Client: The target is a bacterial cupin domain-containing protein.
Target sequence: MAKFLSMVSPDDVETQILDWGQFQWLNEPRVTGAQKQILGLGRIKPGKGHTRHNHEDSEEFIYFLEGKANQTIENEDGVQEKELGPGEMVYIPQGAYHSTINVGDGDLVFLCCYLNAGSELAIAKDAIEILPPKNNWKKEE
Starting binder, a minibinder: HKKKKKIKKLKRLIKKLEKLEEDLEEDIEEYAELLAEYREEAEEAGDDDDDDGPEAQEPEQELQREMYEIQMEIIYIRRLIRKLRREIKKEAQ

Computed backbone of the complex, before any changes:
Amino acid sequence: MAKFLSMVSPDDVETQILDWGQFQWLNEPRVTGAQKQILGLGRIKPGKGHTRHNHEDSEEFIYFLEGKANQTIENEDGVQEKELGPGEMVYIPQGAYHSTINVGDGDLVFLCCYLNAGSELAIAKDAIEILPPKNNWKKEE
Amino acid sequence: HKKKKKIKKLKRLIKKLEKLEEDLEEDIEEYAELLAEYREEAEEAGDDDDDDGPEAQEPEQELQREMYEIQMEIIYIRRLIRKLRREIKKEAQ
């Protein structure tokens, strides 16, 4: 039977490194066994960002922990744009084009949540390096 | 010559990895068929969606987890193949 964690720290998961930031997926099928909700801890370098994209199979929200973001989202009223910071969030409906750019001086740190596993695989595909978990919890007994 | 021998070894490794990737893609196709069959049987047994009670969902969730793991393995293999191809280019210079 596969082993899963219920309580997860960043050291329990791989770190997917991009030239604009990094992601650690704390809640995903390999770690917790969950399929319906994905939780990632993201970090974007100053002046960098995740440019305009969408998720055809999932809605998303982003909850900001640290730093300052220029957030866009496209809807029926056109392109909406706002600066967001700690304690604020954006809800992204399925299919909606959006972007998140770090406009602060330090790292932009946030949680992102998807409905259904899959959309986050794009980050792994684009990663320039994937570092293994520091805690080797997945060993078989 | 040392460089030529190394390039030949790297090319053989890439070919093995490409075969493994192909086999994993076939596994995903088989799992997708099983998932579709499972969902069809679940709908026949009841007039509910695939979000029925816990026992009706566990086999579907396990199939989806297995497919997710295979998808990640394919991503790792493709990254390794890209790395090896860059190494061949470096050795050919």

Consultant: The structures and outcomes discussed here are all computed; no assay has measured any of them.

Client: The first round makes two changes in the binder's second helix, E69A/R79V. What do the old residues do, and what happens?

Consultant: In the starting design, E69 lies against the target's R30. R79 contacts the target's E129 and I130, and its side chain hydrogen-bonds to the backbone of A127. With both changes in place, predicted affinity rises by a large margin, so this design becomes the reference. A69 and V79 make only light contact with the target, but their neighbors do more: the binder's Y76 now reaches E14, and the side chain of R82 hydrogen-bonds to the backbones of K125 and A127. Perhaps R82 makes up for the bond that R79 gives up. The two changes arrive together, so neither can claim the gain.

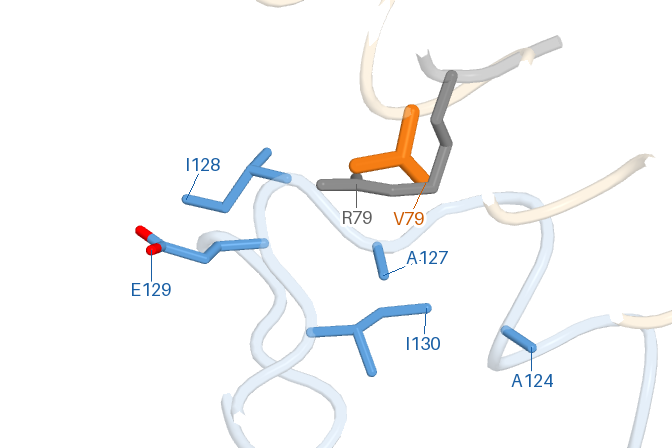
The R79V change, with the old side chain in gray, the new one in orange and the target's A124, A127, I128, E129 and I130 in blue. Throughout, dashed lines are the polar contacts of just the one model drawn; a bond that most other predictions lack is treated as absent in the text.

Client: Next is Q61D, near the start of the same helix. Does a negative charge matter there?

Consultant: Q61 has only a loose contact with the target's Q35 in the reference. The change is predicted to be harmless, leaving the ranking about level, and the reference stays. D61 is modelled with a hydrogen bond from its own backbone to Q35. A bond made by the backbone depends little on which side chain is present, which may be why the swap costs nothing.

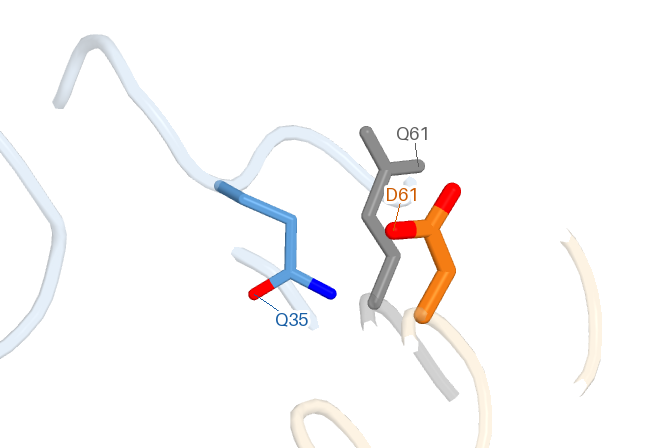
The Q61D change beside the target's Q35.

Client: The third round puts charge at two positions in helix 2: M72D/Y76R. What is being replaced?

Consultant: M72 sits against the target's R30, L121 and A124. Y76 hydrogen-bonds to E14 and R30 and also touches I130. Computed binding goes down sharply, and the reference is unchanged. Both newcomers find a partner of opposite charge, D72 with R30 and R76 with E14, yet D72 loses L121 and A124, while R76 sits close to the like-charged R30. Farther up the helix, the binder's R65 lets go of F4 and G33. A likely reading is that the new salt bridges don't repay the lost nonpolar contact, though the round can't say which change does more damage.

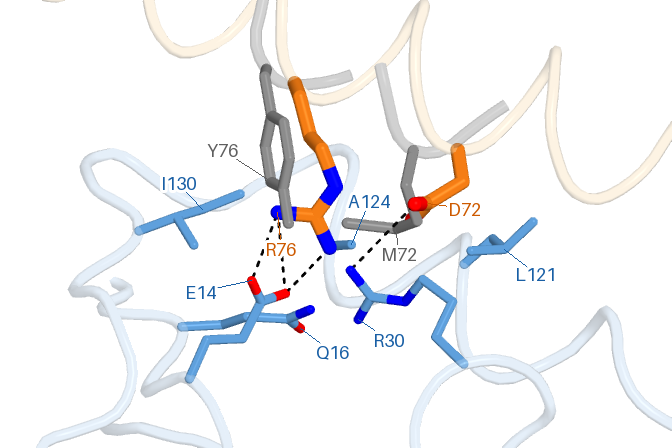
The M72D and Y76R changes, with the target's E14, Q16, R30, L121, A124 and I130.

Client: Then I75A/R86S, which shortens two side chains in helix 2. How much were they contributing?

Consultant: I75 fits against the target's L121, A124 and K125, whereas R86 is only lightly in contact with I128. The variant ranks far lower and isn't carried forward. The model can't place this binder on the target with any confidence, so there are no new contacts to interpret. Alanine offers much less nonpolar surface than isoleucine, which may be part of the problem, but R86S could share the blame.

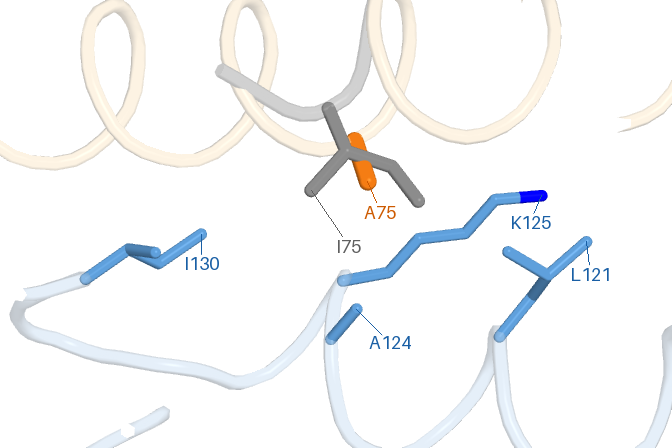
The I75A change, with the target's L121, A124, K125 and I130.

Client: What about Q64Y/Q71I, which swaps two polar helix 2 residues for bulkier, less polar ones?

Consultant: Q64 is just within reach of the target's Q35, and Q71 rests against L121. The predicted effect is strongly negative, so the reference holds. The binder also settles in a different position. Y64 now contacts P29, A117, E120 and L121 and hydrogen-bonds to E120, all of which Y68 does in the reference. I71 likewise takes over the L121, A124 and K125 contacts of I75. It looks as if the new side chains compete for sites that Y68 and I75 already fill, drawing the helix out of place. That is an inference, and the pair can't be separated.

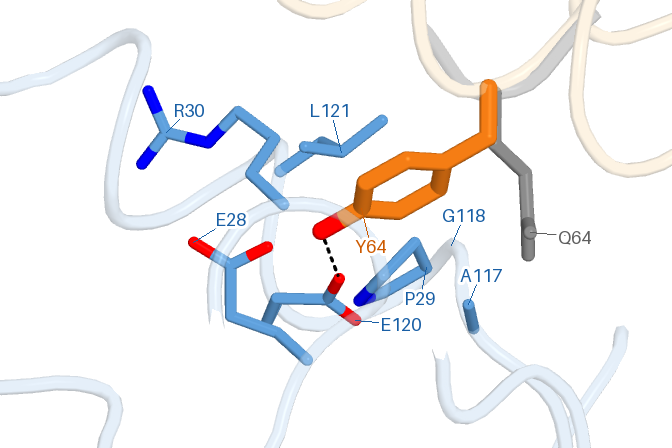
The Q64Y change, with the old binder laid onto the new pose and the target's E28, P29, R30, A117, G118, E120 and L121 shown.

Client: The sixth round adds two aromatic rings to helix 2, Q61Y/V79F. Is there room for them?

Consultant: The residues they replace both touch the target lightly: Q61 meets Q35, and V79 lies near A124, A127, I128, E129 and I130. Predicted affinity falls a long way, and the reference remains as it was. The rings do gain contact, Y61 with Q35 and K36, and F79 with I128, E129 and I130. Meanwhile the binder's Y76 loses its hydrogen bonds to E14 and R30. Added bulk may be disturbing that neighbor, but the round doesn't show which ring is responsible.

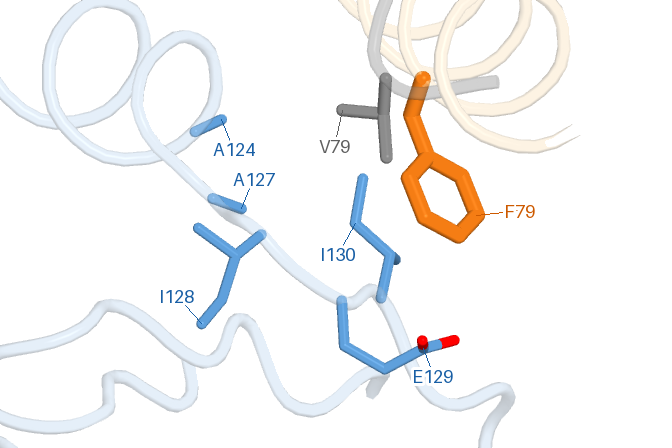
The V79F change, with the target's A124, A127, I128, E129 and I130.

Client: Now R65M/Y68I, again in helix 2. Can plain nonpolar side chains stand in for these two?

Consultant: They have a lot to replace. R65 touches the target's F4 and G33, and its side chain hydrogen-bonds to the G33 backbone. Y68 meets E28, P29, R30, A117, E120 and L121, with a hydrogen bond to E120. The variant ranks clearly lower, so the reference stands. M65 contacts P29 and Q35, while I68 keeps P29 and A117 and adds G118. Neither new side chain can form hydrogen bonds, so the ones to G33 and E120 disappear, a plausible cause of the drop. How the loss divides between the two positions is unknown.

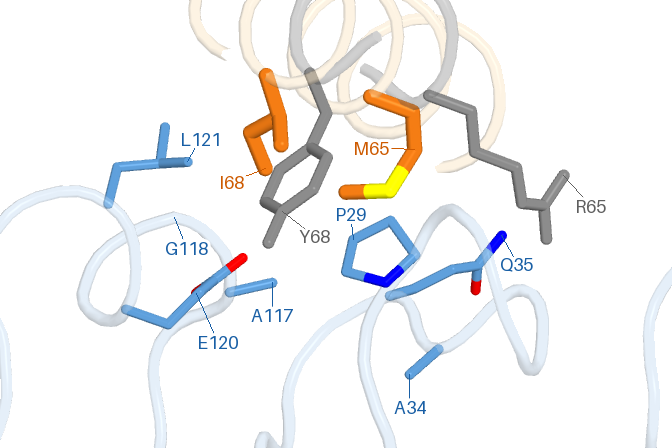
The Y68I and R65M changes, with the target's P29, A34, Q35, A117, G118, E120 and L121.

Client: The next change is a single one, M72Y. Does an aromatic ring suit that spot?

Consultant: M72 still contacts the target's R30, L121 and A124 in the reference. Computed binding stays about the same, and the reference isn't replaced. Y72 holds on to all three contacts and adds a hydrogen bond to Q16. Tyrosine is large and partly nonpolar, so it can probably cover the same surface as methionine; the extra bond brings no visible benefit.

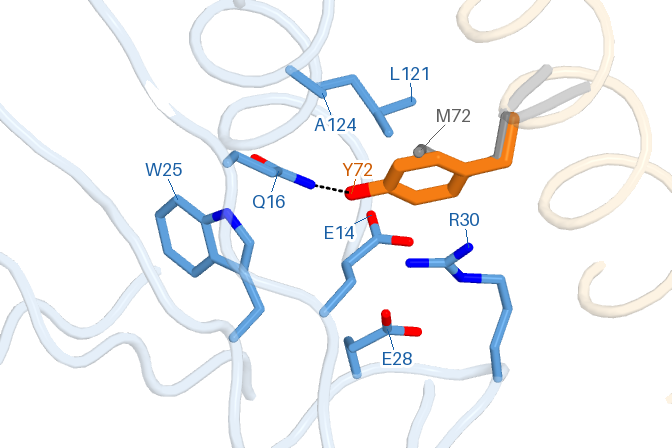
The M72Y change, with the target's E14, Q16, W25, E28, R30, L121 and A124.

Client: And Y76K, also alone? That puts a positive charge near both E14 and R30.

Consultant: Y76 hydrogen-bonds to both of those target residues and touches I130 as well. The change is predicted to be helpful, and the design carrying it becomes the new reference. K76 forms a salt bridge with E14 and keeps its contact with I130, despite sitting close to the like-charged R30. Elsewhere in the binder, the Q61 backbone hydrogen-bonds to Q35, R65 moves against Q35, and V79 against E129. The attraction between lysine and E14 probably outweighs the repulsion from R30.

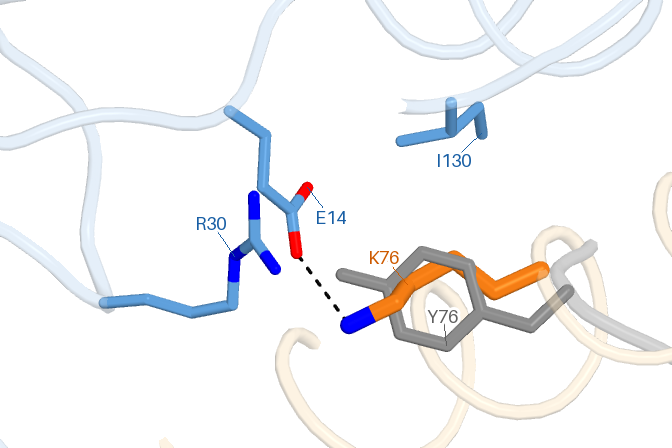
The Y76K change, with the target's E14, R30 and I130.

Client: E58A is next, at the beginning of helix 2. What does E58 hold on to?

Consultant: Nothing lasting on the target. Removing its charge leaves the ranking essentially where it was, and the reference is kept. A58 has no steady contact either, which fits a position that adds little to the interface.

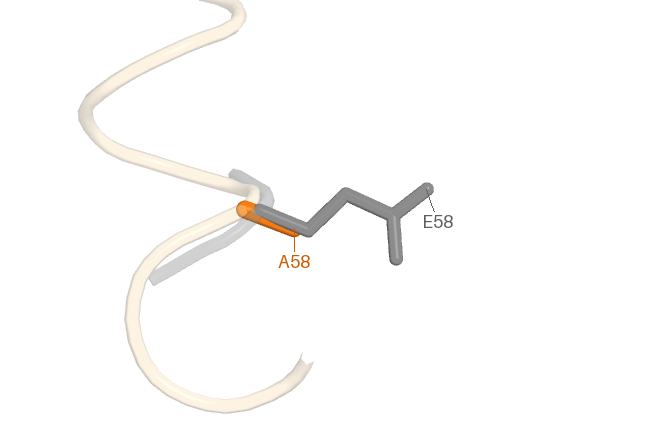
The E58A change, with no target residue close enough to be drawn.

Client: Y68G takes away a whole side chain in the middle of helix 2. What follows?

Consultant: Y68 still spans the target's E28, P29, R30, A117, E120 and L121 and hydrogen-bonds to E120. Predicted affinity falls steeply, so the reference stays. G68 is left with a faint contact to L121. The damage spreads along the binder too: the Q61 backbone loses its bond to Q35, and R65 loses its hold on G33. Glycine has no side chain to fill the space or bond to E120, and since this is the only change, the loss belongs to position 68.

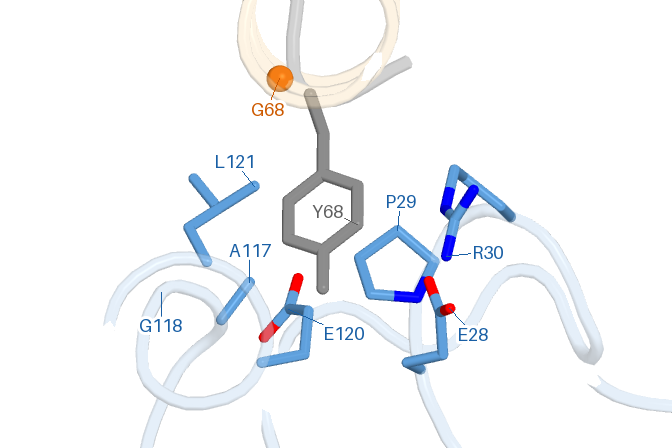
The Y68G change, with the target's E28, P29, R30, A117, G118, E120 and L121.

Client: Next, K9Q/Q61D pairs a change in helix 1 with one in helix 2. Does K9 reach the target?

Consultant: No, K9 has no steady contact with it, while Q61 has its backbone hydrogen bond to Q35. The pair ranks far lower, and the reference is retained. Q9 doesn't reach the target either, and D61 is only loosely near Q35. At the far end of helix 2, V79 loses I130, K83 loses its salt bridge with E129, and R86 loses its hydrogen bond to the I128 backbone. Those losses fit the drop, but the contacts don't explain why these two changes would cause them.

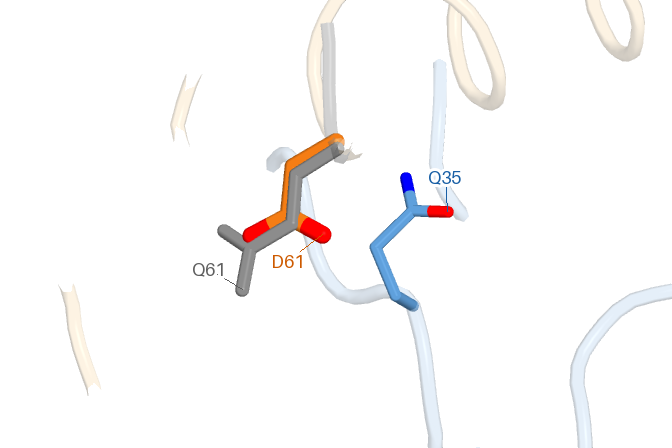
The Q61D change beside the target's Q35, from the round that also includes K9Q.

Client: What if K83 and R86, both late in helix 2, become tyrosines: K83Y/R86Y?

Consultant: In the reference, K83 forms a salt bridge with the target's E129, and the side chain of R86 hydrogen-bonds to the backbone of I128. The double change is predicted to be very harmful, so it isn't adopted. No reliable placement on the target comes out of the model, leaving the new contacts unknown. Tyrosine carries no positive charge to pair with E129, a likely factor, but the two positions aren't tested apart.

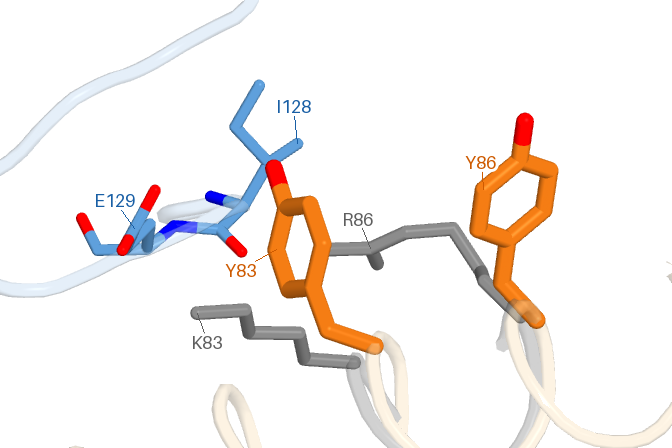
The K83Y and R86Y changes, with the variant laid onto the earlier design's pose and the target's I128 and E129 shown.

Client: D52E/Q64E touches the loop between the helices and the early part of helix 2. Does either position matter?

Consultant: D52 has no steady contact with the target, and Q64 only grazes Q35. Computed binding barely moves, and the reference carries on. E52 remains out of contact, and E64 stays at the edge of Q35 just as Q64 did. D52E keeps the same charge, and Q64E is similar in size, so little is disturbed.

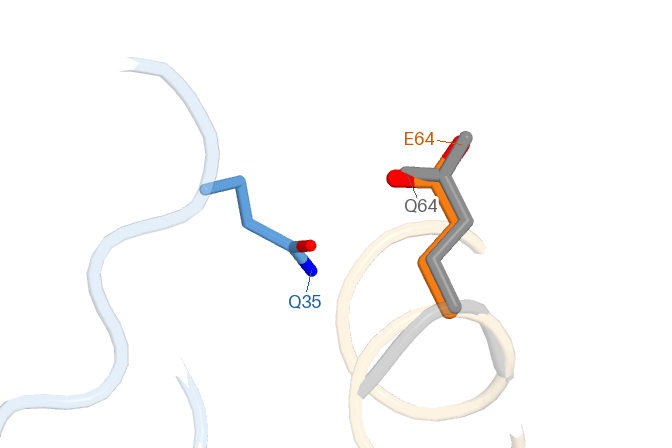
The Q64E change beside the target's Q35.

Client: R65E/Y68V reverses a charge and removes a ring in helix 2. Can new contacts compensate?

Consultant: R65 contacts the target's F4, G33 and Q35 and hydrogen-bonds to the G33 backbone. Y68 has its broad set of contacts from E28 to L121, including the hydrogen bond to E120. The variant ranks far below the reference, which stays in place. There are gains: E65 forms a salt bridge with K138, and the side chains of Q61 and Q64 hydrogen-bond to the backbones of G33 and Q35. But V68 touches only P29 and R30, and K76 is no longer pressed against E14. Valine is smaller than tyrosine and can't hydrogen-bond to E120, which probably contributes, though R65E may as well.

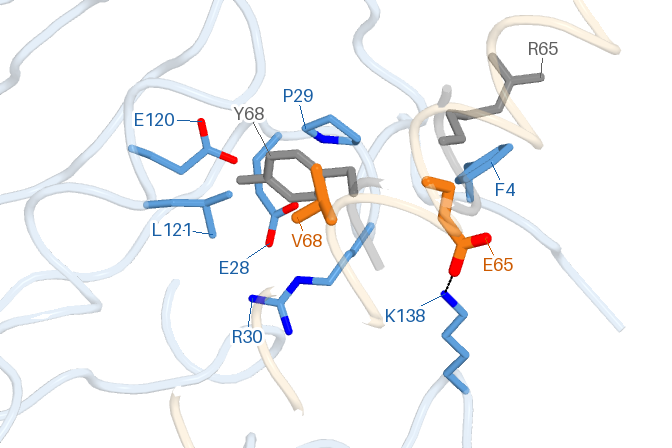
The Y68V and R65E changes, with the target's F4, E28, P29, R30, E120, L121 and K138.

Client: Q61D returns by itself, now on the reference that has K76. Is the answer the same as before?

Consultant: Q61 starts with its backbone hydrogen bond to the target's Q35. The ranking again shows no real difference, and the reference isn't replaced. D61 keeps that backbone bond, consistent with a contact that doesn't rely on the side chain. This also bears on the round with K9Q: Q61D alone doesn't reproduce that drop, so K9Q, or the combination, must account for it.

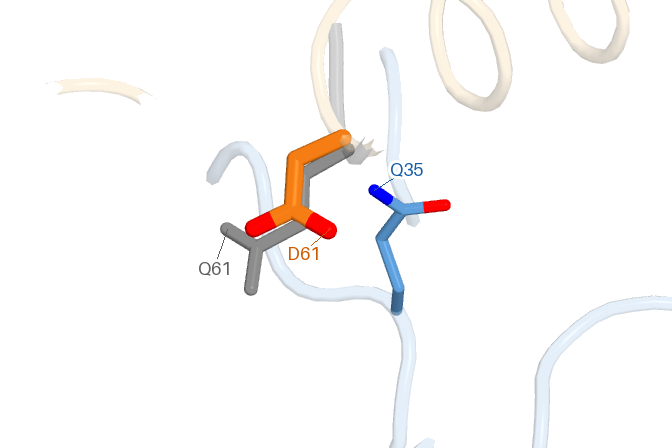
The Q61D change beside the target's Q35, made on the reference with K76.

Client: And I75Y/R82Q, two more positions in helix 2?

Consultant: I75 fits against the target's L121, A124 and K125, and the R82 side chain hydrogen-bonds to the backbones of K125 and A127. Together the changes send predicted affinity down sharply, and the reference survives. Y75 touches the same three residues as I75, and V79 gains I128, but Q82 has no steady contact at all. The loss of R82's bonds is the clearest difference and may explain much of the fall. That doesn't clear I75Y, which isn't tested alone.

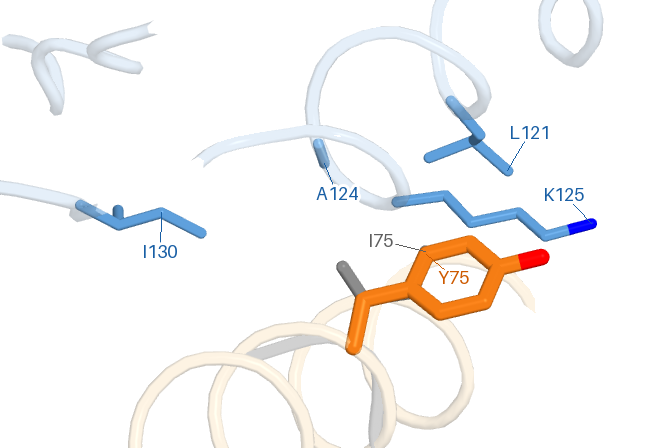
The I75Y change, with the target's L121, A124, K125 and I130.

Client: Which design ranks best overall?

Consultant: The one with E69A/R79V and then Y76K. It ranks far above the starting design, and its modelled interface is confident.
Best design: HKKKKKIKKLKRLIKKLEKLEEDLEEDIEEYAELLAEYREEAEEAGDDDDDDGPEAQEPEQELQREMYAIQMEIIKIRVLIRKLRREIKKEAQ

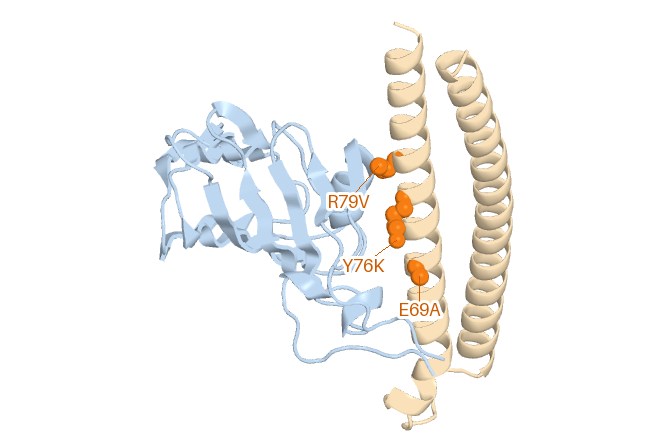
The whole complex, with the target in pale blue, the binder in pale orange and the side chains that differ from the start as orange spheres.

Client: So what does this target want from a binder?

Consultant: The predictions favor one helix, the binder's second, carrying the whole interface. Its center needs a tyrosine at 68, broad enough to cover the target's P29, A117 and L121 and able to hydrogen-bond to E120. Glycine fails there alone; isoleucine and valine also do worse, though only alongside changes at R65. Next to it, position 72 wants a sizable side chain against L121 and A124: methionine and tyrosine rank alike, while aspartate appears only in a poor pair. Isoleucine is the safe choice at 75, since alanine and tyrosine both occur in harmful pairs.

Around that center, positive charge is useful. Lysine at 76 suits E14, the best-supported single gain. R65, R82, K83 and R86 bond to G33, K125, A127, E129 and I128, and every pair that replaces one of them after those contacts form ranks lower, though none is tested alone. At 79, compact valine belongs to the best design, while phenylalanine appears in a losing pair.

The edges are more forgiving. Q61D and E58A are harmless alone, as is Q64E together with D52E. Bulky tyrosines at 61 or 64 are best avoided, with the caution that each is tested only in a pair. Finally, a residue away from the interface isn't automatically free to change: K9Q features in a large drop that the contacts don't explain.